The target is a DUF6968 family protein from Pseudomonadota.

Target sequence: MPSQIFAAERIWFAVAPDGTEHEVVVAIGPPTKAERGEWRSVASVGCLETATHSIAGIDSWQAIELAMRFSARRIGHFAEIGWRFYWERGGELATAQDLACVS
Starting binder, a minibinder: SIMRLSKKEAKKALKKALKKMEKDELKEDSAYYSAYLLYSPNDDKWVLDIEELGPFITEEEHKENIKKVKEMIKKL

Predicted structure:
């Protein structure tokens, strides 16, 4: 996992369904042009999931946009099973909508 | 969309998606599926999300997605 270089990141305090506390780093990698002409960006949800995800778009803008949407969907999956996310310990709730400005 | 399902409902939804992924109808305007499955032990439910991917998916990625769905069905 090329975790040393990010195009964007968001760091949240998280509480798992069993009450354990975690630091969750949601990260978007810099977009790169693949051999077949599409652009790809890597999405990572930190400790929530070991695997990272290569997200494809028509250009570098779309690859980043779609990677952010993917990350938001993944955060939503964990929220659905009981994870809670916060901007900081003792702070405001954070949600999937904070990762992708969706209406 | 994210669905909150019983074990039986999740298996049925995955089998339905797999059938579409493997059929010839996926050759033209087919949906390239990505499935994600999480277990919620507190209420014994399964969180399932089946999402249509864009046209940039490679044949290798498509085969891998089919394999992943088959593995999910086996775990249920």
């Amino acid at each position: 996992m090329p975790s040393q270089i990010f195009a964007a990141e968001r760091i949240w305090f998280a509480v798992a369904p069993d009450g354990t506390e975690h630091e969750v780093v949601v990260a978007i990698g810099p977009p790169t042009k693949a051999e077949r002409g599409e652009w790809r960006s890597v999405a990572s949800v930190g400790c929530l999931e070991t695997a990272t995800h290569s997200i494809a778009g028509i250009d570098s803008w779309q690859a980043i946009e779609l990677a952010m949407r993917f990350s938001a969907r993944r955060i939503g999956h964990f929220a659905e099973i009981g994870w809670r996310f916060y901007w900081e310990r003792g702070g405001e709730l954070a949600t999937a909508q904070d990762l992708a400005c969706v209406s | 969309s994210i669905m909150r399902l019983s074990k039986k409902e999740a298996k049925k939804a995955l089998k339905k998606a797999l059938k579409k992924m493997e059929k010839d109808e996926l050759k033209e305007d087919s949906a390239y599926y990505s499935a994600y499955l999480l277990y919620s032990p507190n209420d014994d439910k399964w969180v399932l999300d089946i999402e249509e991917l864009g046209p940039f998916i490679t044949e290798e990625e498509h085969k891998e997605n089919i394999k992943k769905v088959k593995e999910m069905i086996k775990k249920l």

Nobody has made or tested any binder described here; the structures, and the effects on binding, are all computer predictions.

Round one combined three mutations on the binder, R4K/Y36G/F56G, and together they were computed to be unfavorable, so the starting design stayed the incumbent. In that design, R4 on the first strand formed a salt bridge with the target's E80 and hydrogen-bonded to its backbone. Y36, on the second strand, lay against E49, R74 and H77, while F56, in a loop, covered E38, A56, G57 and I58. The variant could not be placed confidently on the target, so there are no new contacts to compare. A likely reason is that glycine, having no side chain, gave up two aromatic contacts at once, though the round can't separate that from R4K.

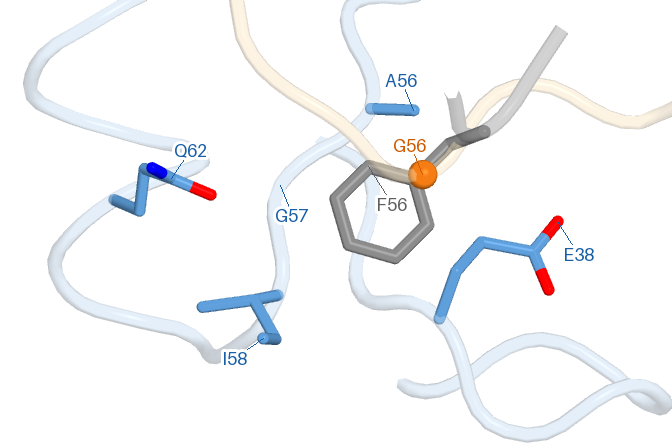
Close-up of F56G near target residues E38, A56, G57, I58 and Q62, with the old side chain in gray, the new one in orange and the target in blue. These views use one predicted model apiece and draw its polar contacts as dashes; the description keeps to bonds found in a majority of the models.

Next came E51D/E61R, and this pair was also computed to be unfavorable; the incumbent held. E51 sits on the third strand, where it paired with the target's R73, and E61, on the second helix, paired with R40. Both are acids facing bases. E61R put a positive charge where a negative one had met R40, so repulsion is a fair inference. E51D kept its charge on a shorter side chain, and its share of the loss is unknown. Again, the model gave no reliable pose.

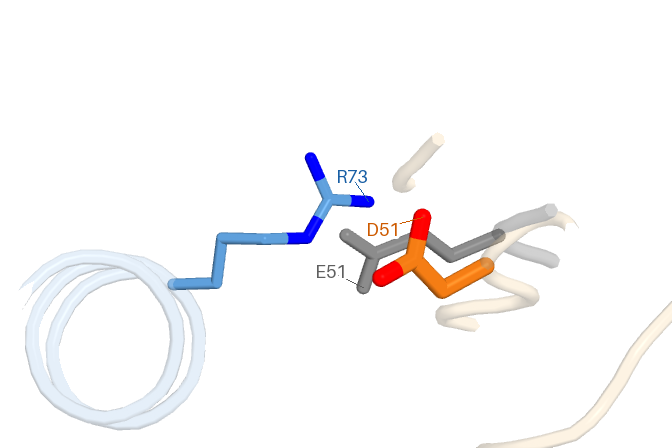
Close-up of E51D beside target residue R73, with the variant laid onto the earlier design's pose.

The third round tried L38V/E51L/F56L, which was computed to be neutral, leaving the incumbent in place. On the second strand, L38 had touched H77, F78 and I81; the smaller V38 kept only I81. L51 lost the salt bridge to R73 but still lay against R73 and added F70. L56 held on to E38, G57 and I58 and let go of A56. Elsewhere, Y36 lost E49 and S40 lost I81. Greasy side chains were traded for greasy ones at two of the three sites, which may be why so little changed overall.

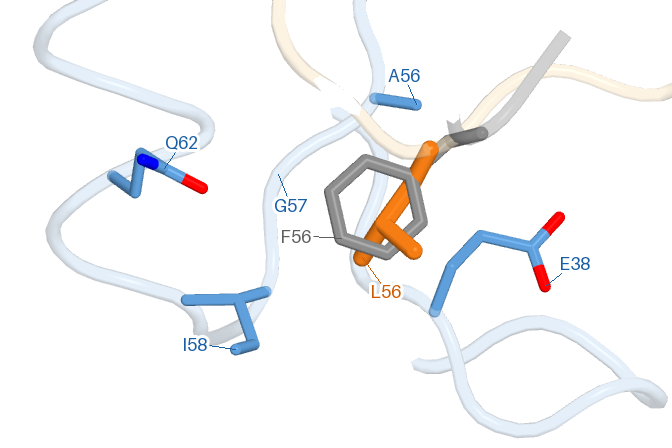
Close-up of F56L near target residues E38, A56, G57, I58 and Q62.

Then L38F/S40A/D49P, three mutations on neighboring strands of the binder. The combination was computed to be unfavorable and was not carried forward. D49, on the third strand, had a salt bridge with the target's R73 and a hydrogen bond to H77. Proline has no charge with which to replace that salt bridge, a plausible part of the loss. L38F and S40A changed residues that touched I81, but with no confident placement of the variant, their effects can't be told apart.

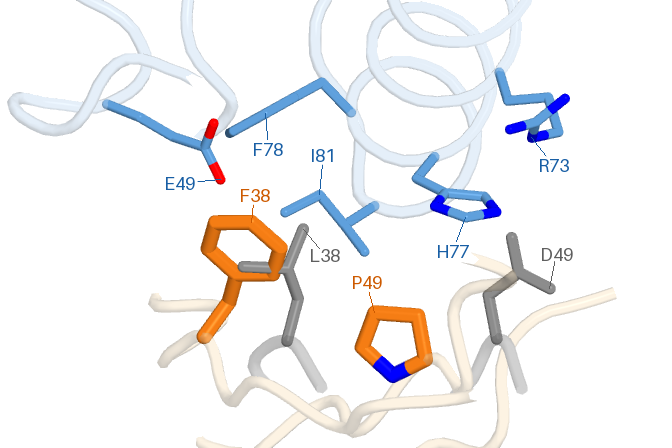
Close-up of L38F and D49P near target residues E49, R73, H77, F78 and I81.

Round five was a single mutation, Y36->W, so whatever happened belongs to it. It was computed to be favorable, and the design carrying W36 became the incumbent. The tyrosine had rested against E49, R74 and H77 of the target. The tryptophan kept R74 and H77, dropped E49, and picked up H53 and F70. A larger aromatic surface probably suits this patch, where a histidine, a phenylalanine and an arginine lie within reach.

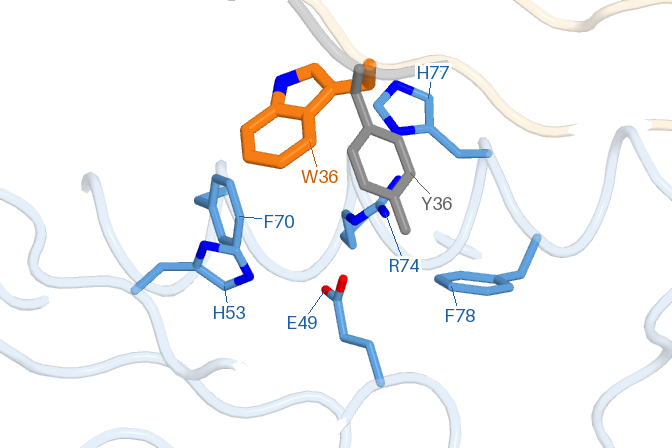
Close-up of Y36W near target residues E49, H53, F70, R74, H77 and F78.

Another single change followed, Y39->F, on the same strand. It made no predicted difference, and the incumbent stayed as it was. Residue 39 only grazed the target's I81, before and after. The mutation removes a hydroxyl group, and that group had no recorded partner on the target, so there was little to lose.

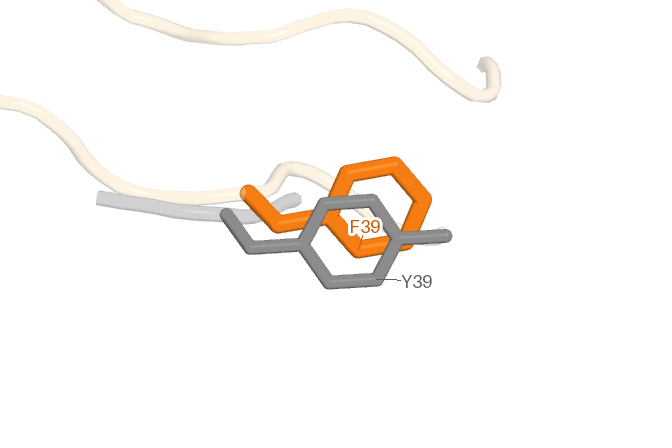
Close-up of Y39F, with no target residue close enough to be drawn.

Next door, L38->A was tried alone, and this trimming was computed to be favorable. It joined W36 in the new incumbent. A38 itself touched less, keeping I81 but losing H77 and F78. Its neighbor made up for it: W36 now reached F78 and I81 while holding R74 and H77, though it gave up H53 and F70. S40 also lost its contact with I81. The inference is that a small residue at 38 leaves room for the bulky tryptophan to settle on the target's helix.

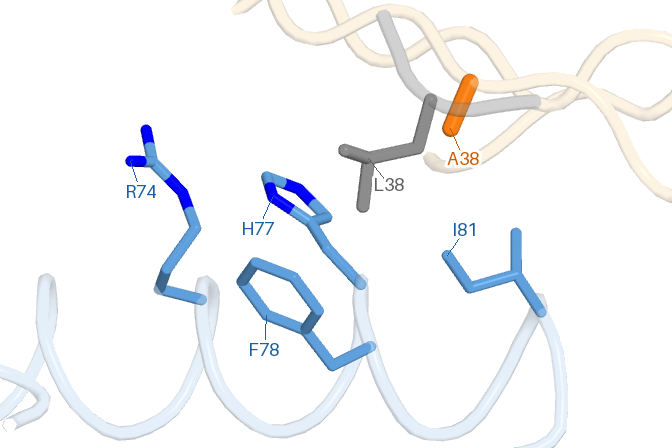
Close-up of L38A near target residues R74, H77, F78 and I81.

W36D/A38N/E51D came next, and this trio was computed to be strongly unfavorable. The incumbent was kept. W36 had been covering R74, H77, F78 and I81, A38 had been touching I81, and E51 had been paired with R73. No dependable pose came back for the variant. Swapping a large aromatic for a small charged group next to F78 and I81 would be expected to hurt, and a polar asparagine beside I81 may have added to it, but the round doesn't divide the blame.

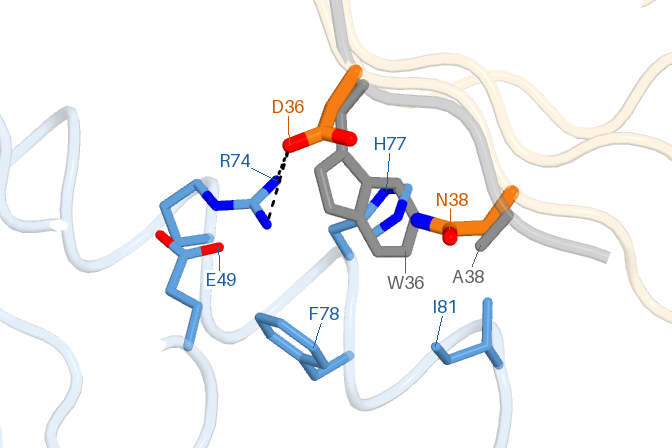
Close-up of W36D and A38N near target residues E49, R74, H77, F78 and I81.

With A38M/I57T, the binder regained bulk at position 38 and swapped a greasy loop residue for a polar one. The pair was computed to be unfavorable, so A38 and I57 stayed. M38 still touched I81 and nothing more. I57 had only brushed R36 and R40, and T57 only brushed R36. On the third strand, V47 lost its contact with E80. Bulk at 38 may have disturbed its surroundings, but these small shifts don't settle the matter.

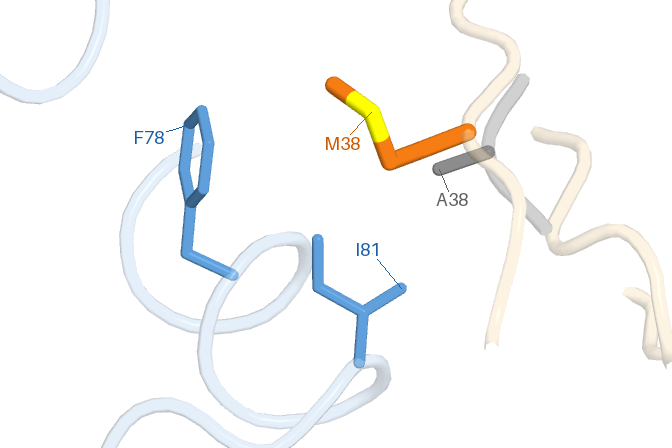
Close-up of A38M near target residues F78 and I81.

E28->D was a single mutation in a loop away from the interface. Its computed effect was neutral, and the incumbent didn't change. Neither side chain had a lasting contact with the target, and the negative charge was the same in both, so the result is what one would expect.

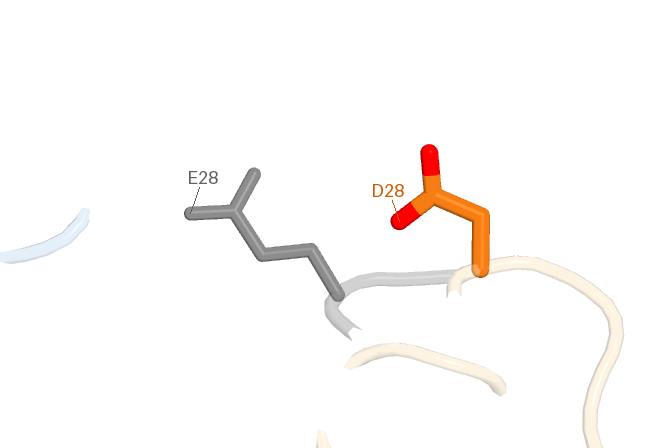
Close-up of E28D with the old binder laid onto the new pose, and no target residue close enough to be drawn.

The following round paired G54Q, in a loop, with E61S on the second helix. Together they were computed to be strongly unfavorable, and neither was kept. Q54 came to graze L66, where the glycine had made no lasting contact. The clearer change was at 61: the salt bridge with the target's R40 was gone, and S61 only skimmed that residue. Losing the charge that faced R40 is the likeliest cause, although G54Q can't be cleared.

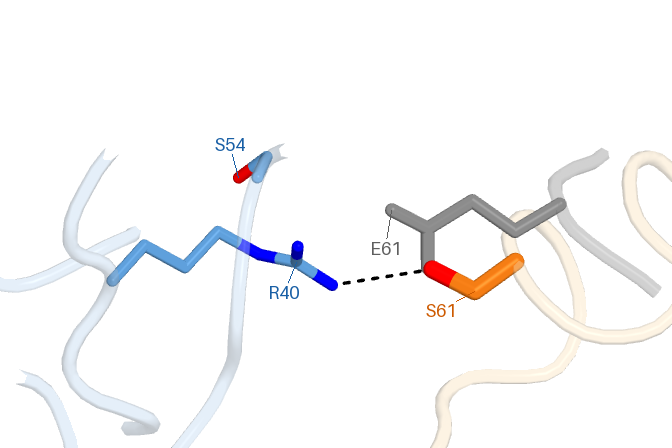
Close-up of E61S near target residues R40 and S54.

D44G/F56M was computed to be favorable, and both mutations entered the incumbent. Residue 44, on the third strand, had no lasting contact with the target in either form. At 56, the phenylalanine had touched E38, A56 and I58. The methionine kept E38 and I58, lost A56, and its backbone hydrogen-bonded to R36. Methionine is still greasy, which fits this spot, but the gain belongs to the pair.

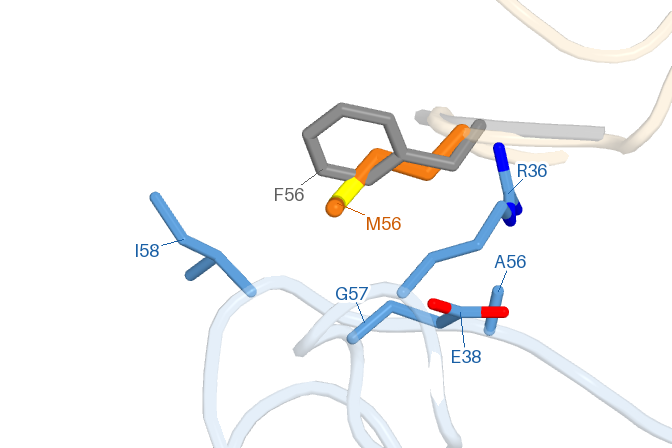
Close-up of F56M near target residues R36, E38, A56, G57 and I58.

Three mutations arrived together in S34G/I50L/E51Y, and the set was computed to be favorable, making a new incumbent. G34 and L50 made no lasting contact with the target, and nor had the residues they replaced. Y51 did much more than E51, which by then had only been leaning on R73. The tyrosine covered F70, R73 and H77 and hydrogen-bonded to R74. An aromatic ring with a polar group seems well matched to that mix, though the other two changes may have contributed.

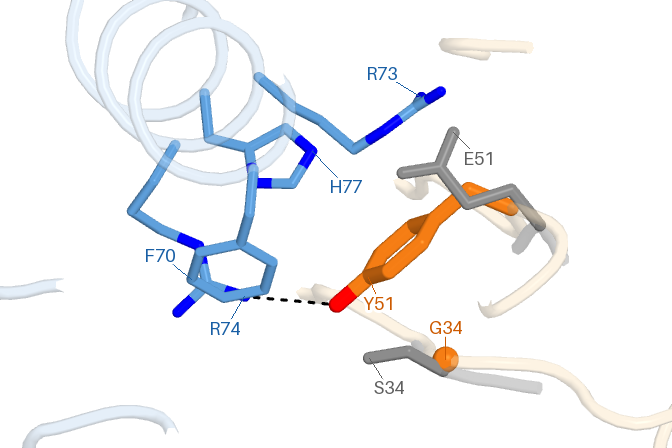
Close-up of E51Y and S34G near target residues F70, R73, R74 and H77.

I2T/M56D, one mutation on the first strand and one in the loop, was computed to be unfavorable. The incumbent stood. I2 had touched H77 and E80; T2 kept only E80. D56 lost the side-chain contact with E38, though its backbone hydrogen-bonded to R36. Elsewhere, W36 lost I81 and P55 lost L66. Both mutations replaced greasy side chains with more polar ones, which probably weakened the predicted fit.

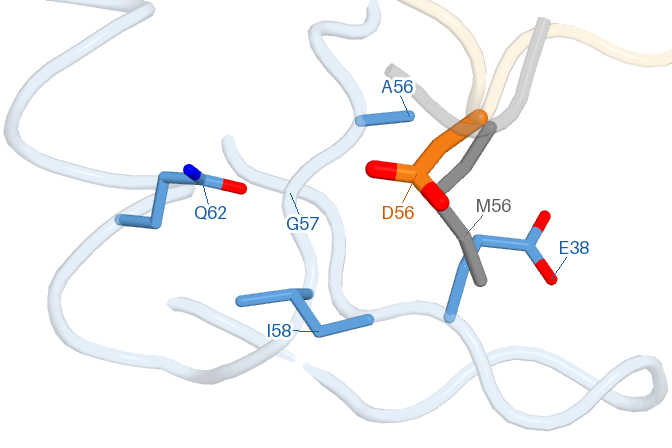
Close-up of M56D near target residues E38, A56, G57, I58 and Q62.

G54W/T58Y put two large aromatics into the binder's loop, and the pair was computed to be unfavorable, so it was dropped. The contacts alone would not have told you so. W54 grazed L66 much as the glycine had. Y58 kept R36 and added E38, with a hydrogen bond to it, and E60 gained a salt bridge with R36. More contacts, then, and a worse prediction; nothing in the contacts explains it.

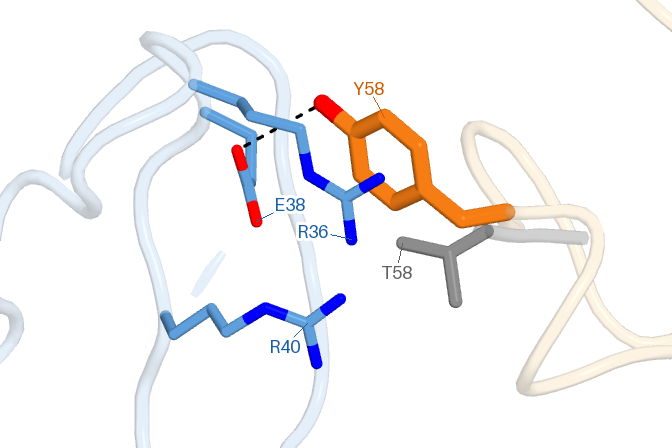
Close-up of T58Y near target residues R36, E38 and R40.

M56K/E61K placed two positive charges on the binder, and the result was computed to be strongly unfavorable. Neither was carried forward. K56 lost M56's contact with E38 and found no lasting replacement. K61 gave up the salt bridge with R40 and merely grazed S54. P55 lost L66, and T58 lost R36. A lysine facing R40 sets like charge against like, which probably accounts for some of the damage.

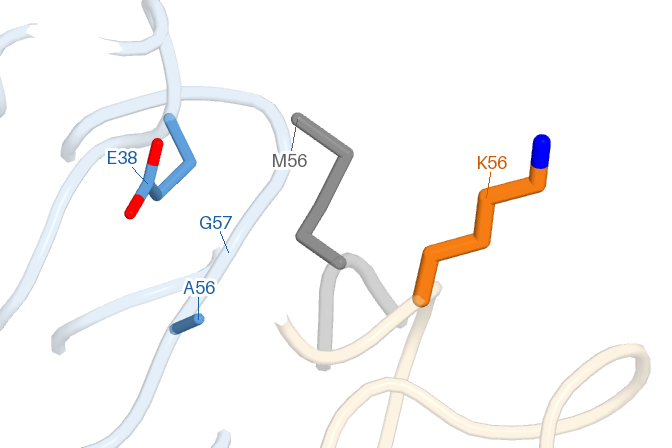
Close-up of M56K near target residues E38, A56 and G57.

R4Y/A38P was likewise computed to be strongly unfavorable, and the incumbent remained. R4 had held E80 through both a salt bridge and a hydrogen bond to its backbone, and A38 had touched I81. The variant had no trustworthy pose. Tyrosine carries no positive charge to pair with E80, a reasonable part of the explanation, but A38P changed in the same round.

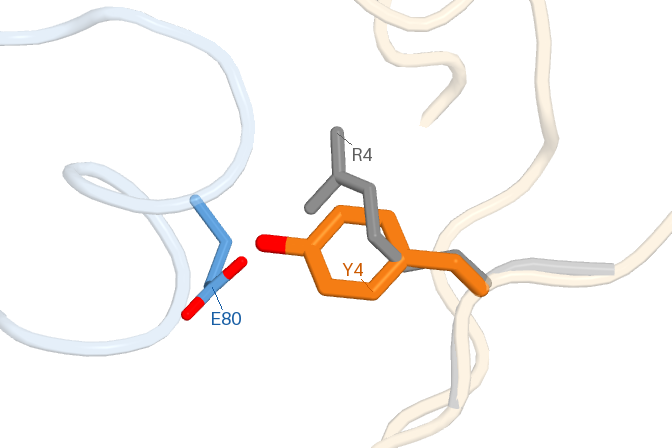
Close-up of R4Y beside target residue E80, with the variant laid onto the earlier design's pose.

The overall best is therefore the design that came out of the S34G/I50L/E51Y round, and it was computed to be strongly favorable against the starting binder.

Final binder: SIMRLSKKEAKKALKKALKKMEKDELKEDSAYYGAWLAYSPNDGKWVLDLYELGPMITEEEHKENIKKVKEMIKKL

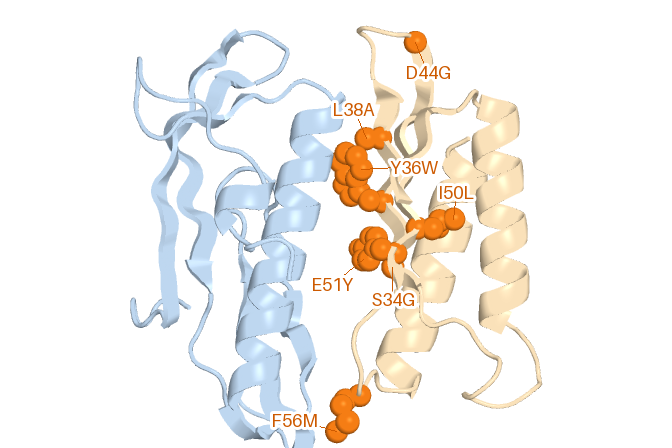
The whole final complex, with the target in pale blue, the binder in pale orange, and the side chains that differ from the start as orange spheres.

So what do the predictions favor against this target? Its helix carrying F70, R73, R74, H77, F78 and I81 calls for aromatic cover. Tryptophan at 36 has the clearest support, since it was tested alone. Beside it, 38 is best kept small and greasy: alanine won alone, while phenylalanine, methionine, asparagine and proline all appeared in losing combinations. Tyrosine at 51 looks good, with the caution that it came in with two other changes.

Around that core, charges should face their opposites. The predictions favor keeping R4 opposite E80, D49 opposite R73 and E61 opposite R40. Every round that altered one of these did worse, always alongside other mutations; at 61, arginine, serine and lysine all featured in losses. In the loop, 56 favors a greasy side chain such as methionine, and glycine, aspartate and lysine there were all in losing sets. I2 is probably worth keeping too. Avoid bulky aromatics at 54 and 58 together, even if they seem to add contacts, and expect little from swaps like Y39F or E28D, where the side chain hardly meets the target.